Side-chain edits in a nanobody designed against VacJ

The target was VacJ from Geobacteraceae, or possibly one domain of it, with this sequence: MLNRGLVIVSPKEPFRQWLLSLPEPIDVSLEEINEDRSAYLITEFEDDKHRDRVLTKSFKMIFEDQLVNWWTRNEDWPKKRDLPTFKKWFDLQFHSIVEDLVNDDLVDE

The starting binder was a nanobody of 115 residues: QLQLVESGGGLVQAGGSMRLSCAASRNIYNVAVGWHRQAPGKQRELVAKITRKHISYADSVKGRFTISRDNTKNTVYLQMNSLKVEDTAVYYCAAEDVFDNAEYWGQGTQVTVSS

The two are predicted to dock like this:
Amino acid sequence: MLNRGLVIVSPKEPFRQWLLSLPEPIDVSLEEINEDRSAYLITEFEDDKHRDRVLTKSFKMIFEDQLVNWWTRNEDWPKKRDLPTFKKWFDLQFHSIVEDLVNDDLVDE
Amino acid sequence: QLQLVESGGGLVQAGGSMRLSCAASRNIYNVAVGWHRQAPGKQRELVAKITRKHISYADSVKGRFTISRDNTKNTVYLQMNSLKVEDTAVYYCAAEDVFDNAEYWGQGTQVTVSS
Repeated sequence: MLNRGLVIVSPKEPFRQWLLSLPEPIDVSLEEINEDRSAYLITEFEDDKHRDRVLTKSFKMIFEDQLVNWWTRNEDWPKKRDLPTFKKWFDLQFHSIVEDLVNDDLVDE
Repeated sequence: QLQLVESGGGLVQAGGSMRLSCAASRNIYNVAVGWHRQAPGKQRELVAKITRKHISYADSVKGRFTISRDNTKNTVYLQMNSLKVEDTAVYYCAAEDVFDNAEYWGQGTQVTVSS
């Protein structure tokens, strides 16, 4: 069992509206945006309060990763990227049990 | 630091095809990569761009050009079909890396389309 939790992140309508607002608008449905949702390994957590603290440490990186997946000019990113905004823009599905079924070590980059 | 090297340019007859390659010195999975072109006396223009979730094209090349990426080779390609004399330009590969807030450019490769 990994010493990590996992969060699956699903963009919501505010994210789609941001895509439409870009200098080169990206007109895609929420269904298309959510075709292959991102999963993030996060610090392990034991209860809701611990999970919330873990989210508070991680959400900025997740927000930026979601934005850069679609548009890399950060001058066009939303200026307000605080936690309340993050929770409005994304649905979050947390998992405390994460299993690695592969014998090889995880490779980063 | 990210270094980009373009290849594949040259002379081609109108209506022909050509494939450009942009080899990167490191993994480009988290980097936006675009092809730009500059004809003599004109401003450089974005032709095609690829991110992890999206591909875009300039209107002038839609349906004729295809951008793609092979992460195992750290390489981005531009397949150019149905070439026109107006496509004659120096083509540049460019990358945008959000983490260091920098743009990286290759040296350019000449594409010349003869009638």

Residues are numbered sequentially along each chain, not by an antibody scheme. The site centred on the partly helical stretch of VacJ from E64 to W77, with loop residues I26 and D36 nearby. The nanobody's CDR2 loop lay against target N69 and W70, CDR1 reached T72, and CDR3 covered V68, T72 to N74, and W77. All structures and effects described here came from computational assessment of the interface, not from experiments.

Each mutant was made from the best design so far and compared with it, and its edits were carried forward only where stated.

The first mutant was A32G, in CDR1, where the alanine rested against target T72. The edit was predicted to impair binding severely. No reliable bound arrangement emerged, so new contacts could not be read. In this background, losing the methyl group or loosening the backbone may have been costly.

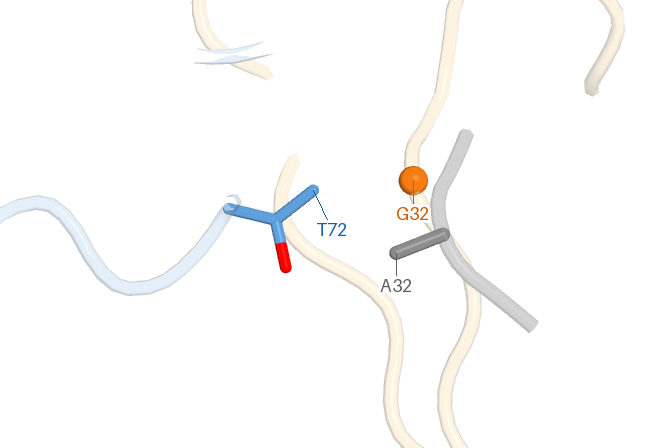
A32G beside target T72, with the old side chain in gray, the new residue in orange and the target in blue. Each close-up shows one of several predicted models, with close polar atoms joined by dashes; the text counts only contacts that most of the models share.

K53F+H54W changed neighbours in CDR2. The lysine hydrogen-bonded to the backbones of target D36 and N69 and lay against N69 and W70, while the histidine touched target I26 and W70. The modelled interaction became far weaker, and the nanobody's placement was uncertain. The large rings may have crowded the site, and phenylalanine lacks lysine's hydrogen-bonding amino group.

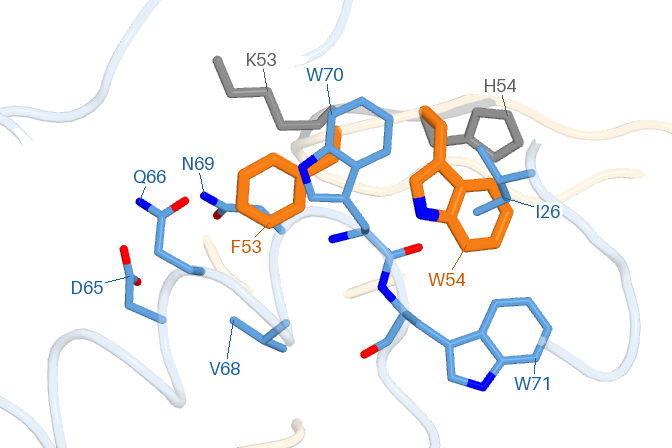
K53F+H54W laid onto the earlier pose, near target I26, N69 and W70.

K53R+H54D replaced the same pair, facing target D36, N69, W70 and I26, with charged residues. It was computed to be highly unfavorable and gave no dependable pose. Keeping a positive charge at 53 was not enough, perhaps because arginine fitted differently or because aspartate suited the nonpolar surface of target I26 and W70 poorly.

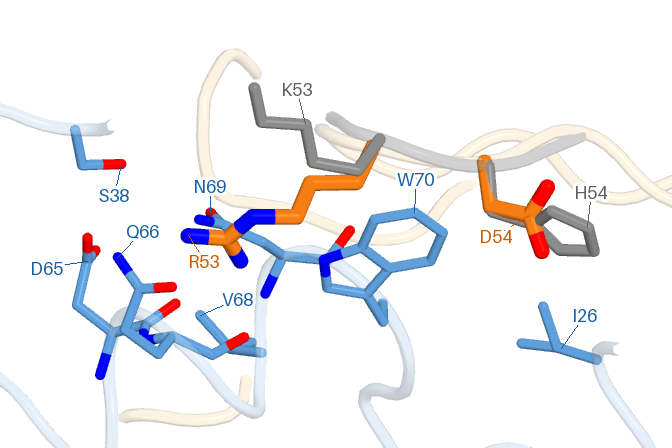
K53R+H54D laid onto the earlier pose, near target I26, D65, N69 and W70.

H54Y changed only the histidine that lay on target I26 and W70. This was predicted to improve binding, and the mutant became the best design so far. Tyrosine kept the same partners, and binder V98 gained contact with target N74. The larger ring probably covered the nonpolar patch more fully.

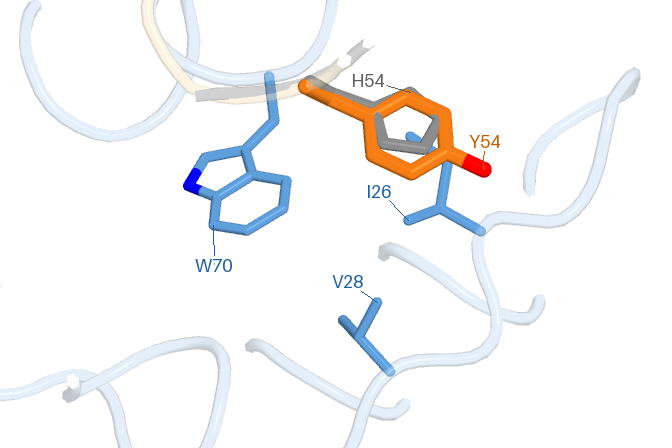
H54Y with target I26, V28 and W70.

A32F+V98Y enlarged the alanine beside target T72 and a CDR3 valine that nestled among target V68, T72, R73, N74 and W77. The pair was predicted to destabilize the complex greatly. The nanobody could not be placed with confidence, plausibly because one or both rings lacked room.

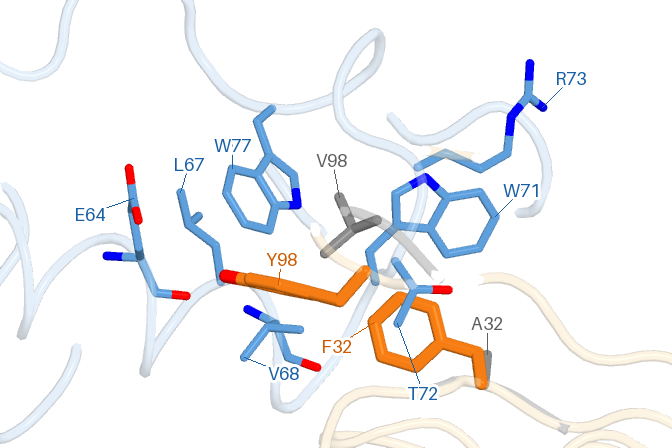
A32F+V98Y laid onto the earlier pose, near target V68, T72 and W77.

K53W+Y54I replaced the lysine that reached target D36, N69 and W70 and the tyrosine on I26 and W70. Predicted binding weakened sharply, leaving no clear pose. Both replacements were hydrophobic, which suggested that nonpolar surface alone could not substitute for the original shapes and polar groups.

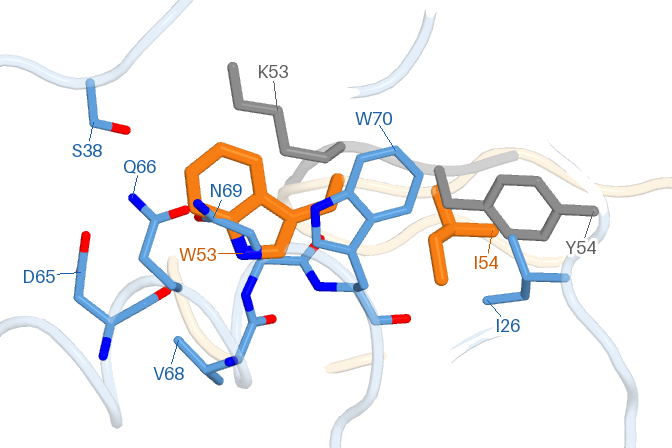
K53W+Y54I laid onto the earlier pose, near target I26, N69 and W70.

T51R altered a CDR2 threonine that hydrogen-bonded to the backbone of target N69 and touched W70. The edit was computed to be very unfavorable, and the bound geometry was unresolved. A short hydroxyl-bearing residue so close to the target backbone probably left little space for a long, charged substitute.

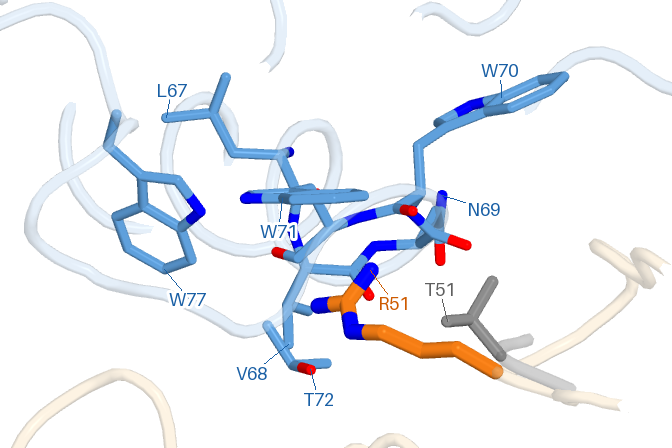
T51R laid onto the earlier pose, near target N69, W70 and W71.

In K53Y+Y54V, the lysine bonded to target D36 became aromatic, and the ring against target I26 and W70 became a small branched group. The modelled interaction got much weaker, with no trustworthy pose. Losing the amino group, the ring at 54 or both could have been responsible.

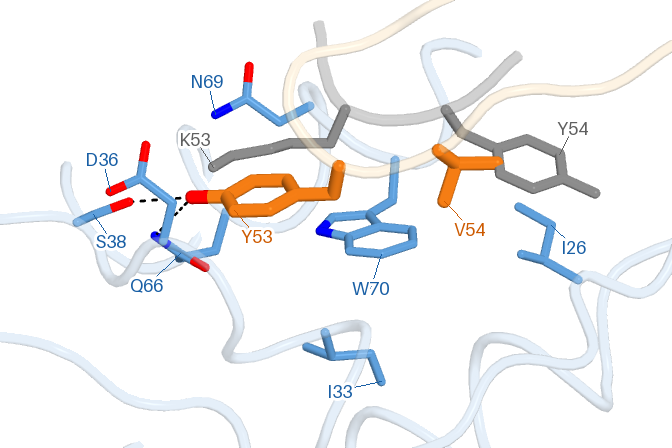
K53Y+Y54V with target I26, D36, N69 and W70.

R52K+Y54R exchanged the CDR2 arginine that formed a salt bridge with target D65 and hydrogen-bonded to D65 and N69, along with the tyrosine on target I26 and W70. It was predicted to impair binding greatly, and no settled arrangement was found. Lysine may have been unable to reproduce arginine's hydrogen-bond geometry, while the charge at 54 may have disagreed with its nonpolar surroundings.

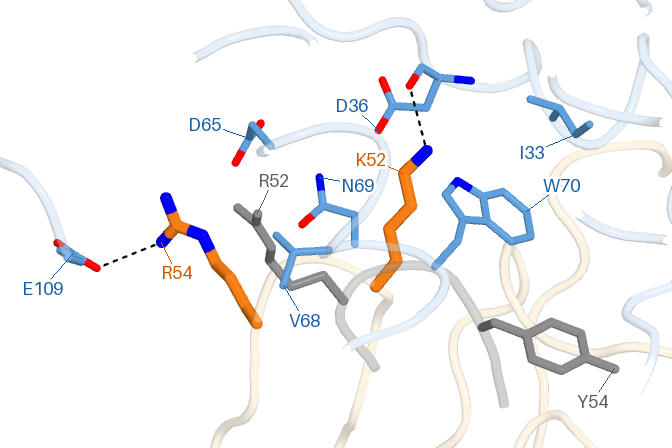
R52K+Y54R with target D36, D65, N69 and W70.

K53G removed the side chain that ran along target N69 and W70 to the backbone of D36. This alone was predicted to destabilize the complex severely, leaving the pose in doubt. Glycine could in principle keep the backbone hydrogen bond to target N69, so the loss probably reflected the missing side chain or a floppier loop.

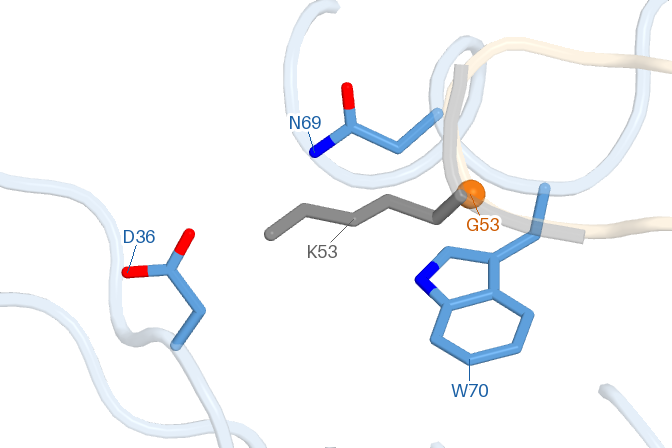
K53G laid onto the earlier pose, near target D36, N69 and W70.

V33L lengthened a CDR1 residue that had no consistent contact with VacJ. Predicted binding was essentially unchanged, and valine stayed. Leucine did not engage the target either, which likely explained the indifference, although binder V98 picked up a backbone hydrogen bond with target N74.

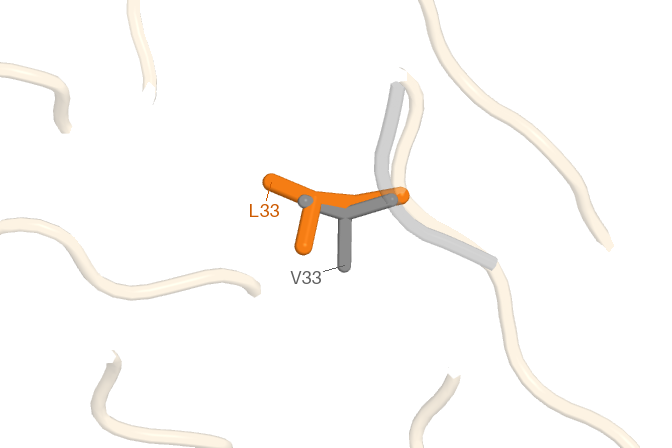
V33L, with no target residue near enough to draw.

Y54H+V98A returned the residue on target I26 and W70 to histidine and trimmed the valine touching target V68, T72 to N74, and W77. The combination was computed to be strongly unfavorable. Without a reliable pose, this mutant alone could not apportion the loss, though it did undo the earlier edit at 54.

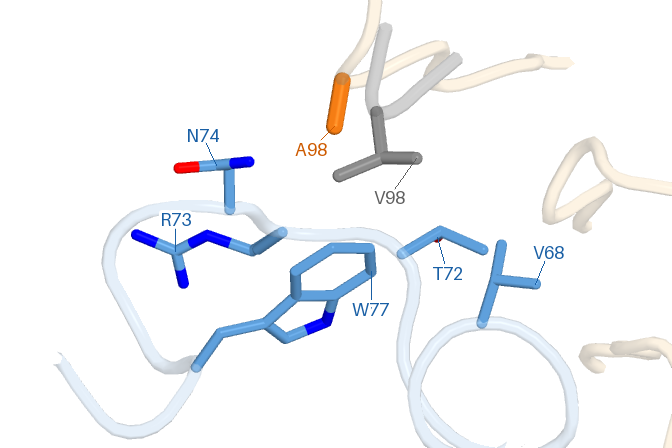
The V98A edit of this pair laid onto the earlier pose, near target V68, T72, N74 and W77.

V98A then trimmed the same valine, among target V68, T72 to N74, and W77, with binder Y54 left in place. The modelled interaction got stronger, and the best design so far now carried H54Y+V98A. Alanine still touched target V68, T72 and W77 and made a backbone hydrogen bond with N74, perhaps because the smaller side chain let CDR3 settle closer. The preceding mutant differed only at 54, which pointed to histidine as the cause of the gap between them.

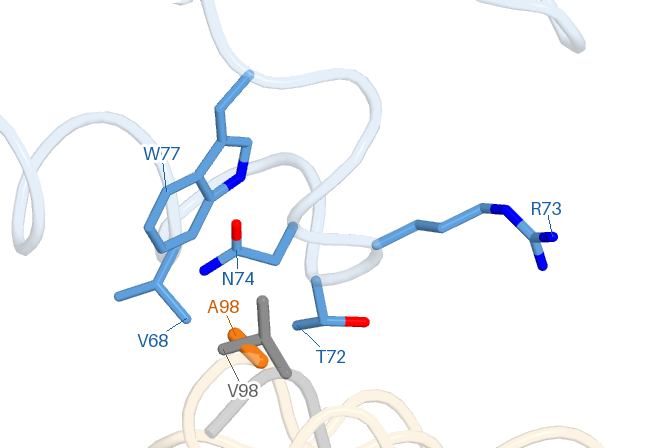
V98A with target V68, T72, R73, N74 and W77.

K53Y replaced the lysine, which by now formed a salt bridge with target D36 besides its hydrogen bonds and its packing against N69 and W70. The edit was predicted to weaken binding greatly, and no convincing pose remained. A rigid, neutral ring presumably could not replace a flexible chain with a positive tip.

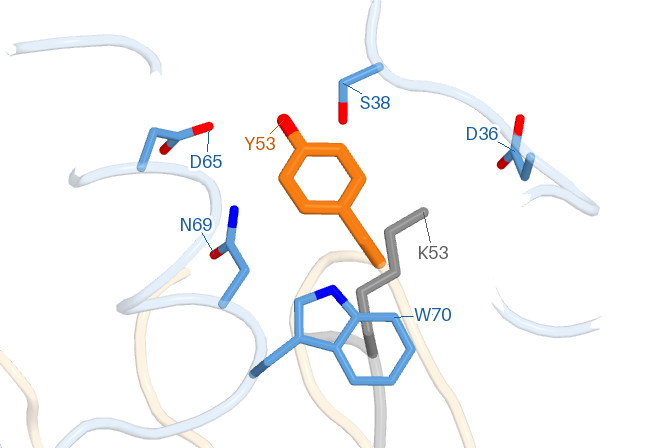
K53Y with target D36, N69 and W70.

D97N+F99I changed a CDR3 aspartate that only grazed target T72 and a phenylalanine seated against target E64, V68 and W77. Together they were predicted to destabilize the complex markedly, and the nanobody's position was uncertain. Lost aromatic packing was a plausible cause, but neutralizing the aspartate might also have disturbed the loop.

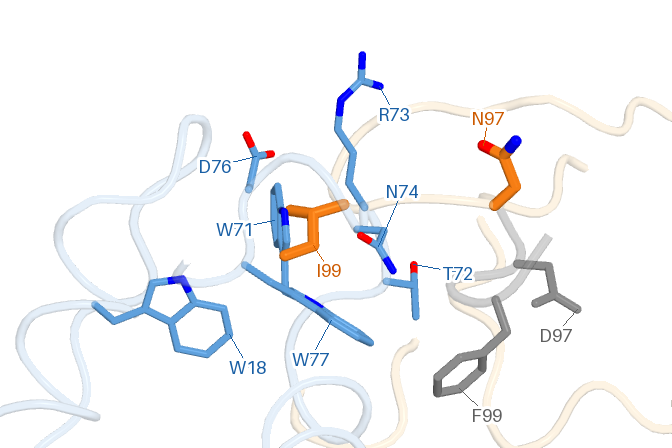
D97N+F99I laid onto the earlier pose, near target T72, N74 and W77.

Y54V shortened the residue covering target I26 and W70. The modelled interaction became far weaker. Valine still touched both partners, but binder T51 lost its packing against target W70, and binder R52 lost its backbone hydrogen bond with target N69. The tyrosine therefore seemed to help seat the neighbouring part of CDR2.

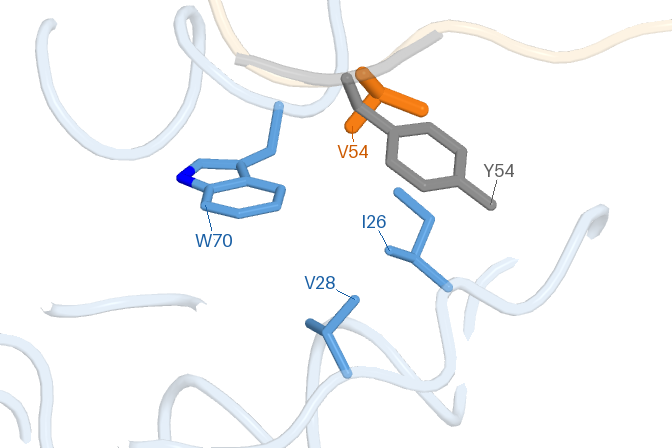
Y54V with target I26, V28 and W70.

R52S+Y54A shrank both the arginine that engaged target D65 and N69 and the tyrosine on I26 and W70. This was computed to be highly unfavorable, with no well-defined pose. Serine cannot form a salt bridge and alanine offers little surface, so either edit might have contributed.

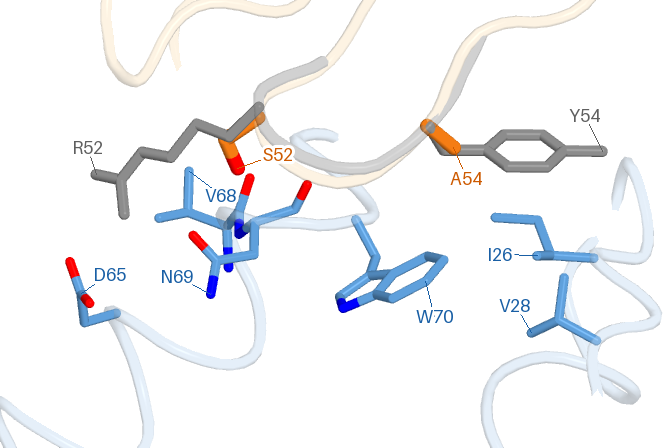
R52S+Y54A laid onto the earlier pose, near target I26, D65, N69 and W70.

D100E extended a CDR3 aspartate with no lasting target contact. The edit was computed to be about neutral and was not kept. Glutamate likewise found no steady partner, and preserving the charge probably left the loop much as it was.

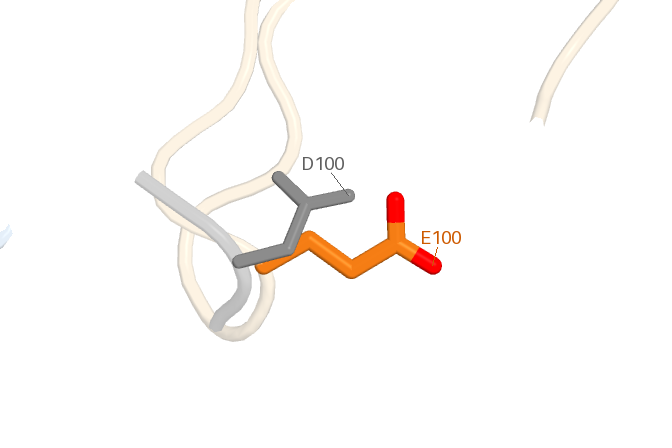
D100E, with no target residue near enough to draw.

A32G+N101D removed the CDR1 methyl group resting on target T72 and made acidic a CDR3 asparagine that by now only brushed target N74. The pair was predicted to strengthen binding, and both edits were kept. Binder G32 made a backbone hydrogen bond with target T72, while D101 had no persistent partner. Binder T51 gained a hydrogen bond to the backbone of target W70, and binder A98 gained a backbone hydrogen bond with target T72 and packing against N74. Binder E96 lost its packing against target R73 but kept the salt bridge.

Glycine may have allowed the chains to approach more closely. Yet A32G alone had been very unfavorable in the starting model, so its effect apparently depended on N101D, the earlier H54Y+V98A, or both. Neither new edit could be credited separately.

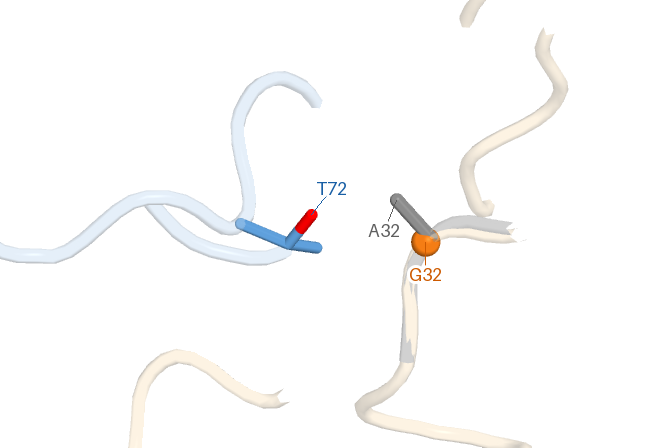
The A32G edit of this pair beside target T72.

The best design overall carried A32G+H54Y+V98A+N101D and was predicted to bind far more strongly than the start. Its sequence was: QLQLVESGGGLVQAGGSMRLSCAASRNIYNVGVGWHRQAPGKQRELVAKITRKYISYADSVKGRFTISRDNTKNTVYLQMNSLKVEDTAVYYCAAEDAFDDAEYWGQGTQVTVSS

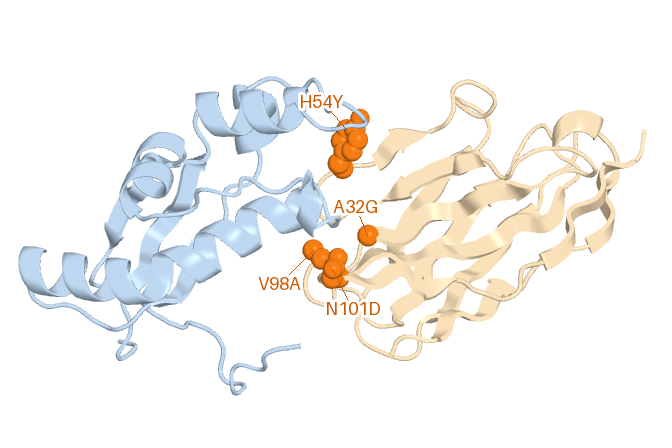
The final complex, with VacJ in pale blue, the nanobody in pale orange and the side chains that differ from the start as orange spheres.

Taken together, the predictions favored a binder whose CDR2 gripped the region around target N69 and W70. That meant a short threonine at 51 to bond with the target backbone, arginine at 52 to pair with target D65, lysine at 53 to reach target D36, and tyrosine at 54 to cover target I26 and W70. In CDR3, the final model placed binder F99 against target E64, V68 and W77, and paired binder E96 and E103 with target R73. The evidence was less direct for R52 and F99, which were edited only in pairs, and for the two glutamates, which were never edited.

Around target T72 and N74, the predictions favored small residues and backbone hydrogen bonds: alanine at binder 98 and, in the company of the other retained edits, glycine at 32. Conservative edits at 33 and 100 offered no predicted gain. The changes to avoid were replacing the lysine at 53, giving up the tyrosine at 54, putting a long charged side chain at 51, and introducing aromatic rings at 32 and 98 together.